# Designing a minibinder against MIS12

The target was Protein MIS12 homolog from Delphacidae.

Target sequence: MDEQIRRKLTREEYELQFFGFTHTMFNNYVRNLTIQEIKNSVTTLKDNLKRKYSEEIPEEELNFLGDRLLDLYMNSSKVPSSNIEKVIEECISVPDHVLLVEDEAYQRNQFPGVEVDELDKQIQELKCQAVKAKYMEMRLMEELAIIDLTVDLGKKKVNELKKKALVIKQKDKRNKELVDKLEATISSDLV

Starting binder sequence: MLKEIAEEAKESFSNFLESLIDKVAEKLEDNGLDGEPFREKFEEYFDEAMELFDEFQSELSEI

The predicted pose of the binder on its target:
Amino acid sequence: MDEQIRRKLTREEYELQFFGFTHTMFNNYVRNLTIQEIKNSVTTLKDNLKRKYSEEIPEEELNFLGDRLLDLYMNSSKVPSSNIEKVIEECISVPDHVLLVEDEAYQRNQFPGVEVDELDKQIQELKCQAVKAKYMEMRLMEELAIIDLTVDLGKKKVNELKKKALVIKQKDKRNKELVDKLEATISSDLV
Amino acid sequence: MLKEIAEEAKESFSNFLESLIDKVAEKLEDNGLDGEPFREKFEEYFDEAMELFDEFQSELSEI
Repeated sequence: MDEQIRRKLTREEYELQFFGFTHTMFNNYVRNLTIQEIKNSVTTLKDNLKRKYSEEIPEEELNFLGDRLLDLYMNSSKVPSSNIEKVIEECISVPDHVLLVEDEAYQRNQFPGVEVDELDKQIQELKCQAVKAKYMEMRLMEELAIIDLTVDLGKKKVNELKKKALVIKQKDKRNKELVDKLEATISSDLV
Repeated sequence: MLKEIAEEAKESFSNFLESLIDKVAEKLEDNGLDGEPFREKFEEYFDEAMELFDEFQSELSEI
């Protein structure tokens, strides 16, 4: 196993133990959140522009503008998002004094040259399996975080539709009341 | 009218960035991390994002 890959996996193992998530998991959450917030912001902006300019700008041109705005937001966010991922990696670092205490004792007892025997092979295989299992766990937690975000957005959308449906029902009741009043007035006049 | 649309788009983009920084910082704090270093660094990149927005927006002035 490459020394740099092994150090990265060890760091993420400590991050997972210390924080309950890794910087990779958090950055995936942020990346997906960014995409959803861009889509929401562009949709809101497009709806506002339709409300303000529907008579001056055809709906087809507003839809085209919406697509161009989505590209604009995505492109304008690309470089800053990459830099933000680096900042998040720094924020989710395990303090060096925690790592040094555990690694210092281990490193001082290390002997130069790894002599391979059957027990050492079994230990390395078990460590590799443990790293693979942790990696799979991290991937599953990332998928769960994405699902949770999607469910929350879906719940907000359903609540918005329920509010719109209630308003329509109240409007229909008001219209029916007005019609009933008019019919009553007409019937009383036909005496 | 194009100027008013461009200004509204820029304001909406700025609001999106502020909302994003708040949500990410809150997520960090919910997990026991300090969100303030993230907010400080994001402000440095906020200006870069707004400059890129202005650059790319000029390509949309033809709409």

All structures and binding effects described here were computed, not measured.

## Variant 1

With Glu4Gln/Phe16Asp/Phe53Trp/Ile63Val applied to the starting binder, predicted binding fell sharply. No reliable complex emerged, so the cause remained uncertain. Binder Phe16 had packed against target Glu37 and Ile38, where aspartate might be repelled, and Phe53 against target Leu72, Tyr73 and Ser76, where tryptophan might be too bulky.

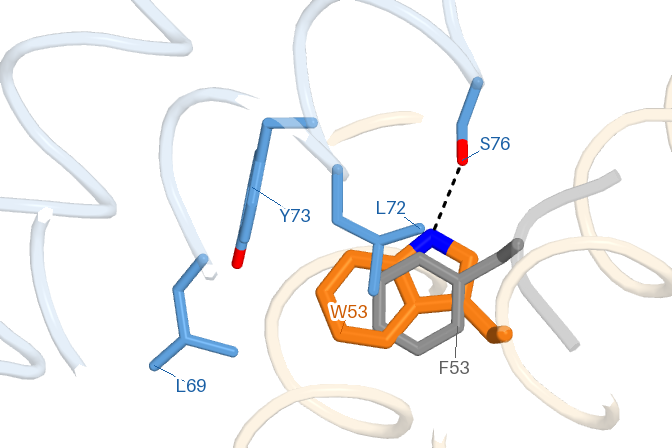
Phe53Trp near target Leu69, Leu72, Tyr73 and Ser76, with the old side chain gray, the new one orange and target residues blue. Only one of the repeated predictions is pictured each time, with dashes for its possible hydrogen bonds; the description keeps to bonds found in a majority of the models.

## Variant 2

Per the model, Glu4Asp/Tyr45Trp/Phe56Trp/Ile63Leu probably lowered affinity. The shorter Asp4 lost the hydrogen bond to target Tyr53, and Leu63 gave up packing on target Phe64, Leu65 and Arg68. Trp45 exchanged target Pro80 for Val87, while Trp56 left target Ser76. The starting design remained the current lead.

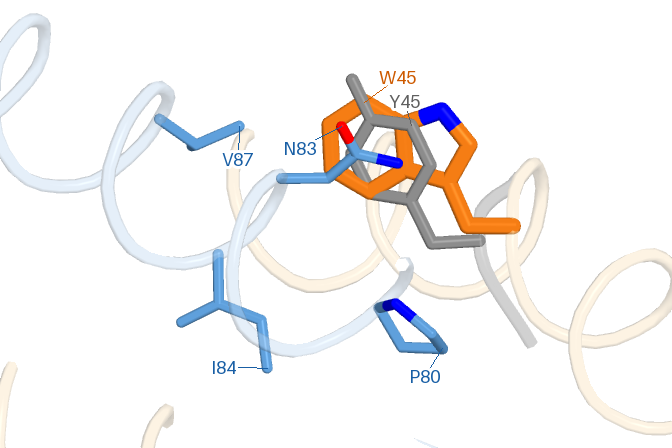
Tyr45Trp beside target Pro80, Asn83, Ile84 and Val87.

## Variant 3

Variant Ser12Asp/Phe56Glu behaved in the model as roughly equivalent to the current lead and was not retained. Asp12 kept the hydrogen bond to target Tyr73 but lost that to Ser41. Glu56 packed only on target Leu72, whereas phenylalanine had also reached Asn75 and Ser76, suggesting that this ring was dispensable.

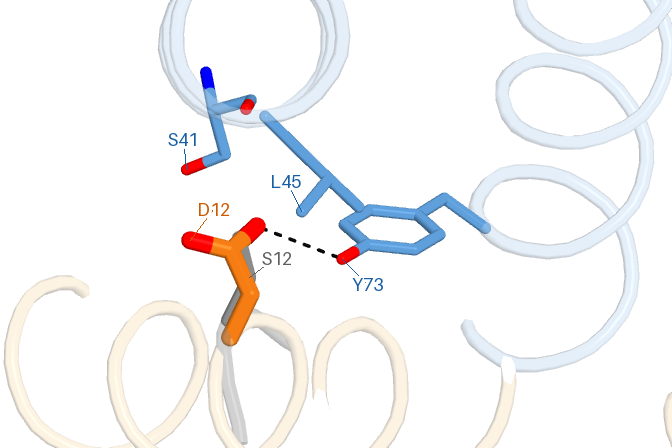
Ser12Asp beside target Ser41, Leu45 and Tyr73.

## Variant 4

The sequence containing Ile5Val/Glu8Asp/Ala49Val/Glu59Asn was predicted to bind more loosely and was set aside. Both valines kept their predecessors' partners. Asp8 preserved the salt bridge to target Lys52 but left Leu45, and Asn59 lost a backbone hydrogen bond with target Arg68. Binder Met1 also slipped off target Tyr53 and Ile57, so several small losses may have accumulated.

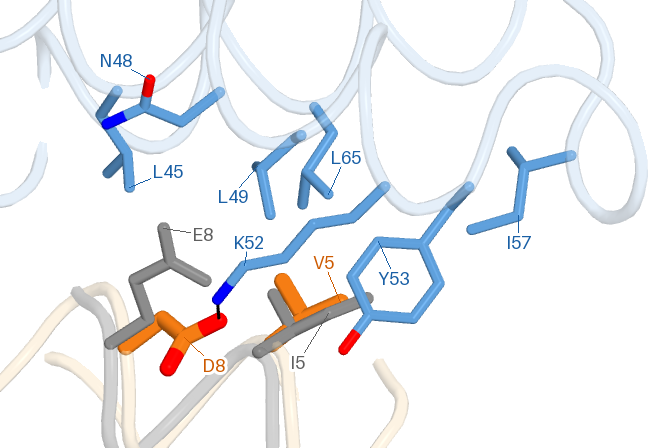
Ile5Val and Glu8Asp near target Leu45, Leu49, Lys52 and Tyr53.

## Variant 5

According to the prediction, Phe13Tyr/Phe56Glu made the binder better at holding the target. Tyr13 preserved the ring's packing on target Tyr73 and Ser76, while its hydroxyl allowed hydrogen bonds to the backbone of Ser76 and Ser77. Glu56 packed only on target Ser76. Since Phe56Glu had also appeared in the neutral variant 3, tyrosine was the likelier contributor, although it was not tested alone. This became the current lead.

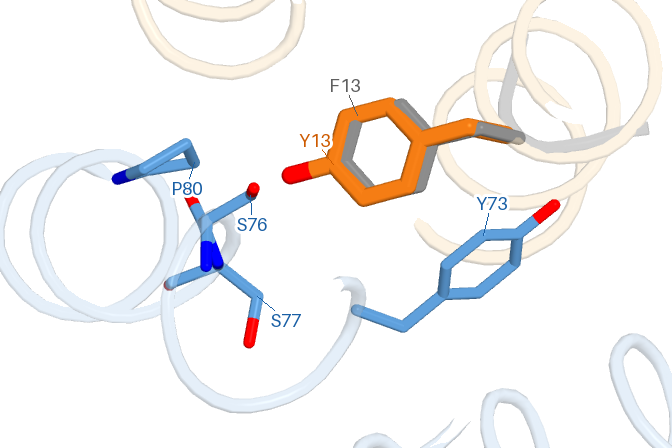
Phe13Tyr beside target Tyr73, Ser76, Ser77 and Pro80.

## Variant 6

When Leu20Arg/Leu33Phe was applied, predicted binding dropped steeply, and the current lead stood. Binder Leu20 had packed on target Leu33, Thr34 and Ile84. Arginine gained a hydrogen bond to target Thr34 and a salt bridge to Glu37, but abandoned both hydrophobic partners. Binder Phe33 added contacts with target Cys91 and Ile92. The new polar bonds may have been poor compensation for nonpolar packing.

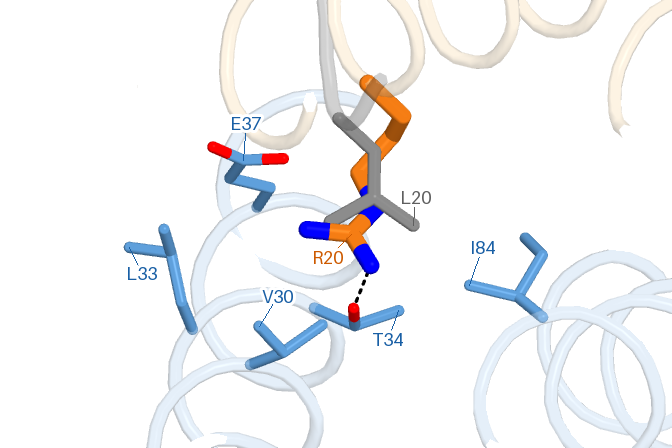
Leu20Arg among target Val30, Leu33, Thr34, Glu37 and Ile84.

## Variant 7

Per the model, Ile5Trp/Ala9Asn/Leu17Arg/Ala49Lys probably lowered affinity greatly, so it was dropped. Trp5 exchanged target Tyr53 for Leu69, and Asn9 hydrogen-bonded to target Tyr73 but placed a polar group against Leu45. Arg17 found no stable partner, and Lys49 lost alanine's packing on target Pro80. Large or polar side chains may have fitted these nonpolar surfaces poorly.

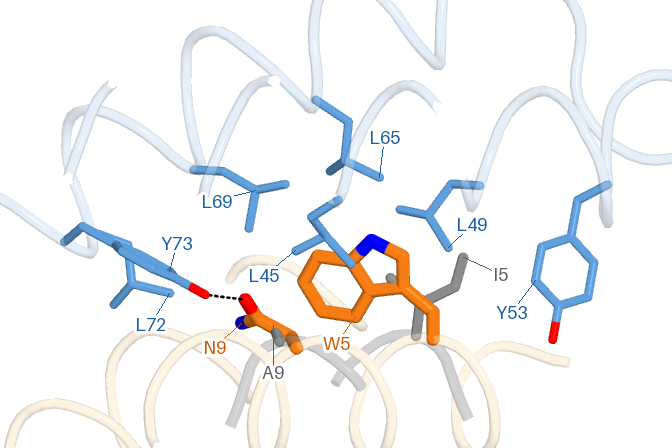
Ile5Trp and Ala9Asn near target Leu45, Leu49, Tyr53, Leu69 and Tyr73.

## Variant 8

Variant Ala9Val/Ser12Asp/Val24Ile/Leu60Met behaved as an improved binder in the model and became the current lead. Val9 traded a backbone hydrogen bond with target Tyr73 for packing on Leu45 and Leu69. Ile24 kept target Val30 and reached Phe26 and Ile84 in place of Ile88. Met60 extended from target Leu72 to Arg68 and Asp71, while Asp12 kept serine's contacts. Modestly larger hydrophobic side chains plausibly filled the interface better, though none was isolated.

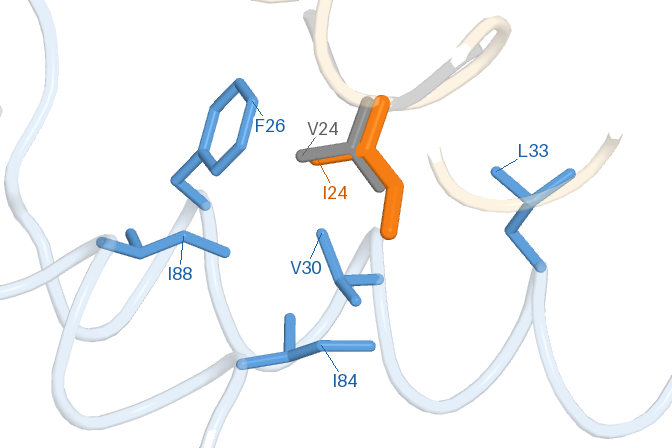
Val24Ile among target Phe26, Val30, Leu33, Ile84 and Ile88.

## Variant 9

The sequence containing Phe38His/Phe53Tyr/Glu56Tyr/Gln57Glu was predicted to bind far more loosely and was rejected. The more polar His38 lost target Ile84 and Ile88. Tyr53 on the binder kept target Leu72 but lost Tyr73 and Ser76, so an added hydroxyl did not bring the bonds seen at position 13. Tyr56 lost the hydrogen bond to target Asn75, and Glu57 only grazed target Leu72.

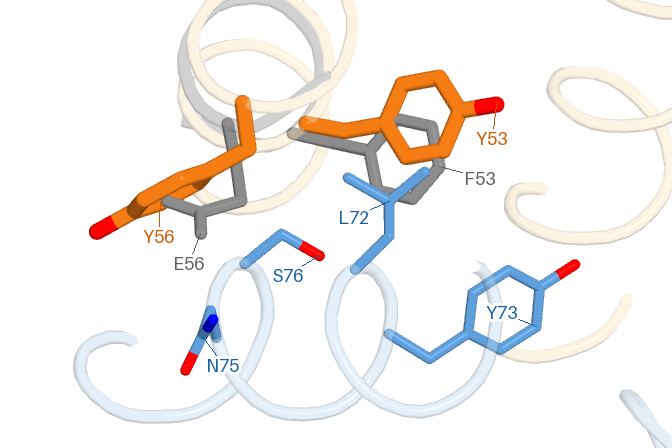
Glu56Tyr and Phe53Tyr beside target Leu72, Tyr73, Asn75 and Ser76.

## Variant 10

According to the prediction, Glu8Ile/Tyr13Ile/Lys23Glu/Glu48Asp made the binder much worse at holding the target, leaving the current lead in place. With no dependable structure, the explanation rested on chemistry. Ile8 could not form a salt bridge to target Lys52, Ile13 lacked tyrosine's ring and hydroxyl, and Glu23 put a negative charge where lysine had paired with target Glu37.

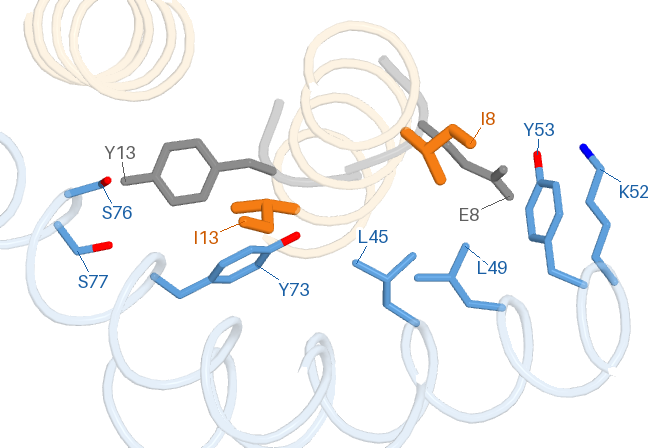
Tyr13Ile and Glu8Ile, laid onto the earlier design's pose, near target Lys52, Tyr73, Ser76 and Ser77.

## Variant 11

With Asp12Asn/Leu33Val/Phe42Ser/Phe53Leu applied, predicted binding went down, and the variant was discarded. Asn12 added hydrogen bonds to target Ser41, and Leu53 kept phenylalanine's partners. However, binder Val33 lost target Phe21, and Ser42 lost the ring's packing on target Pro80 and Ile84. Reduced hydrophobic contact probably outweighed the new bonds.

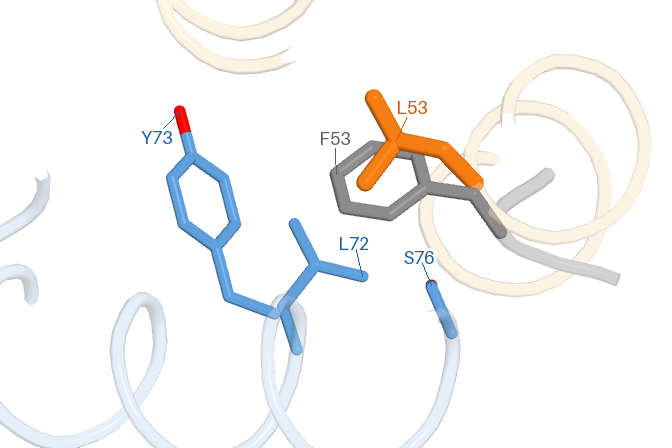
Phe53Leu beside target Leu72, Tyr73 and Ser76.

## Variant 12

Per the model, Asp12Ser/Phe42Ala probably lowered affinity, and the current lead was kept. Ser12 retained aspartate's contacts with target Leu45 and Tyr73. Ala42 no longer reached the target, and binder Ile21 and Ile24 also left target Ile84. Together with variant 11, this suggested that Phe42 supported the surrounding hydrophobic cluster.

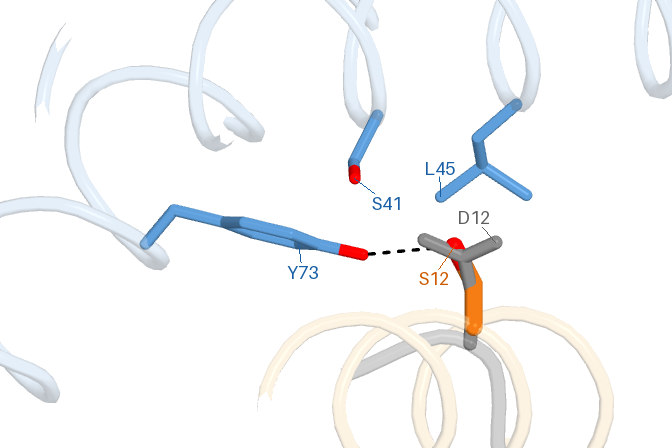
Asp12Ser beside target Ser41, Leu45 and Tyr73.

## Variant 13

Variant Ile21Ser/Phe38Ala/Phe53Leu/Glu56Arg behaved as a compromised binder in the model and was not adopted. Ser21 lost target Ile84, and Ala38 merely brushed that residue, giving up Val87 and Ile88. Leu53 left target Tyr73, and Arg56 lost the hydrogen bond to target Asn75. Stripping nonpolar bulk from around target Ile84 was again a plausible cause.

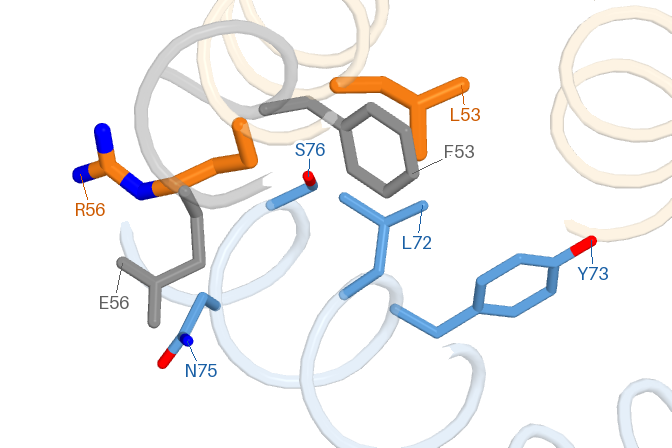
Phe53Leu and Glu56Arg beside target Leu72, Tyr73, Asn75 and Ser76.

## Variant 14

The sequence containing Lys3Glu/Glu8Asp/Ser19Thr/Ser61Met was predicted to bind more tightly and became the current lead. Asp8 kept the salt bridge to target Lys52 and added a hydrogen bond to Tyr53. Met61 packed on target Leu65, which serine had not reached. Thr19 only grazed target Glu37, and position 3 stayed out of contact. Glu8Asp had also appeared in the weaker variant 4, so any benefit from it might depend on context.

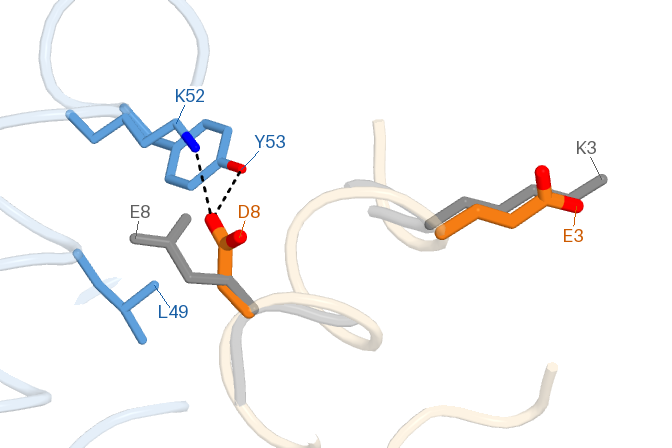
Glu8Asp and Lys3Glu with target Leu49, Lys52 and Tyr53, the old binder laid onto the new pose.

## Variant 15

According to the prediction, Lys23Ile/Glu36Leu/Phe38Met/Leu52Arg made the binder far worse at holding the target, and it was not kept. Ile23 still packed on target Leu33 but lost the salt bridge to Glu37. Met38 lost target Ile84, Arg52 loosened the contact with target Val79, and Leu36 had no partner. Binder Lys41 also lost its salt bridge to target Glu90, so electrostatics and packing probably both suffered.

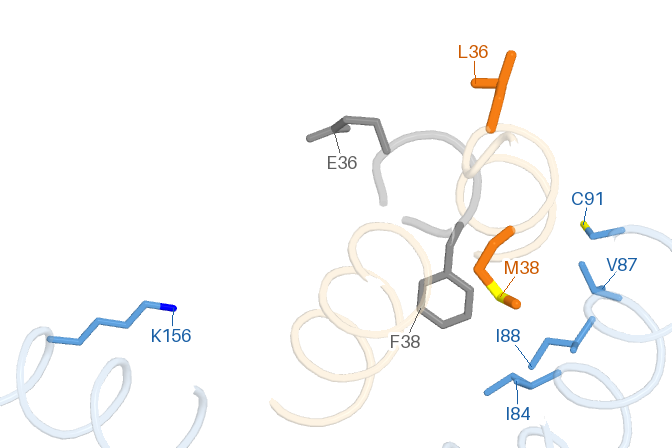
Phe38Met and Glu36Leu, shown with target Ile84, Val87, Ile88 and Cys91.

## The final design and what the target favors

Variant 14 was the best overall, carrying the substitutions of variants 5 and 8 along with its own. Its interface was confidently modelled, and its predicted binding far exceeded that of the starting design.

Final binder sequence: MLEEIAEDVKEDYSNFLETLIDKIAEKLEDNGLDGEPFREKFEEYFDEAMELFDEEQSEMMEI

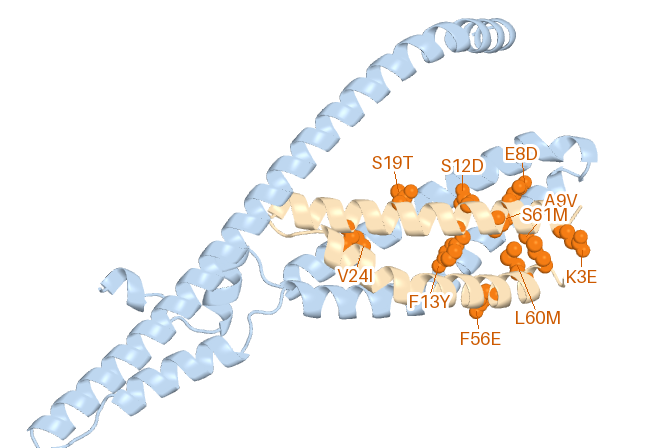
The final complex, with the target pale blue, the binder pale orange and side chains differing from the start as orange spheres.

The predictions favored a largely hydrophobic interface spanning both binder helices, although grouped substitutions left individual contributions uncertain. Binder Ile21, Ile24, Phe38 and Phe42 converged on target Ile84, with Phe38 also covering Val87 and Ile88. Binder Leu20 lay against target Leu33 and Thr34, Phe16 against Glu37 and Ile38, and Phe53 against Leu72, Tyr73 and Ser76. Medium-sized nonpolar side chains suited binder positions 5 and 9, facing target Leu45, Leu49 and Leu69, and methionines at 60 and 61 reached target Leu72 and Leu65.

Polar groups were favored where they had a definite partner: tyrosine at binder position 13 for target Ser76 and Ser77, an acid at 8 for target Lys52, and lysines at 23 and 41 for target Glu37 and Glu90. Position 12 accepted serine or aspartate beside target Tyr73, and position 56 needed no aromatic ring.

The predictions argued against shrinking Phe38 or Phe42, placing charges at binder positions 16, 20, 49 or 52, enlarging Phe53, removing Lys23, and trading hydrophobic packing for extra hydrogen bonds.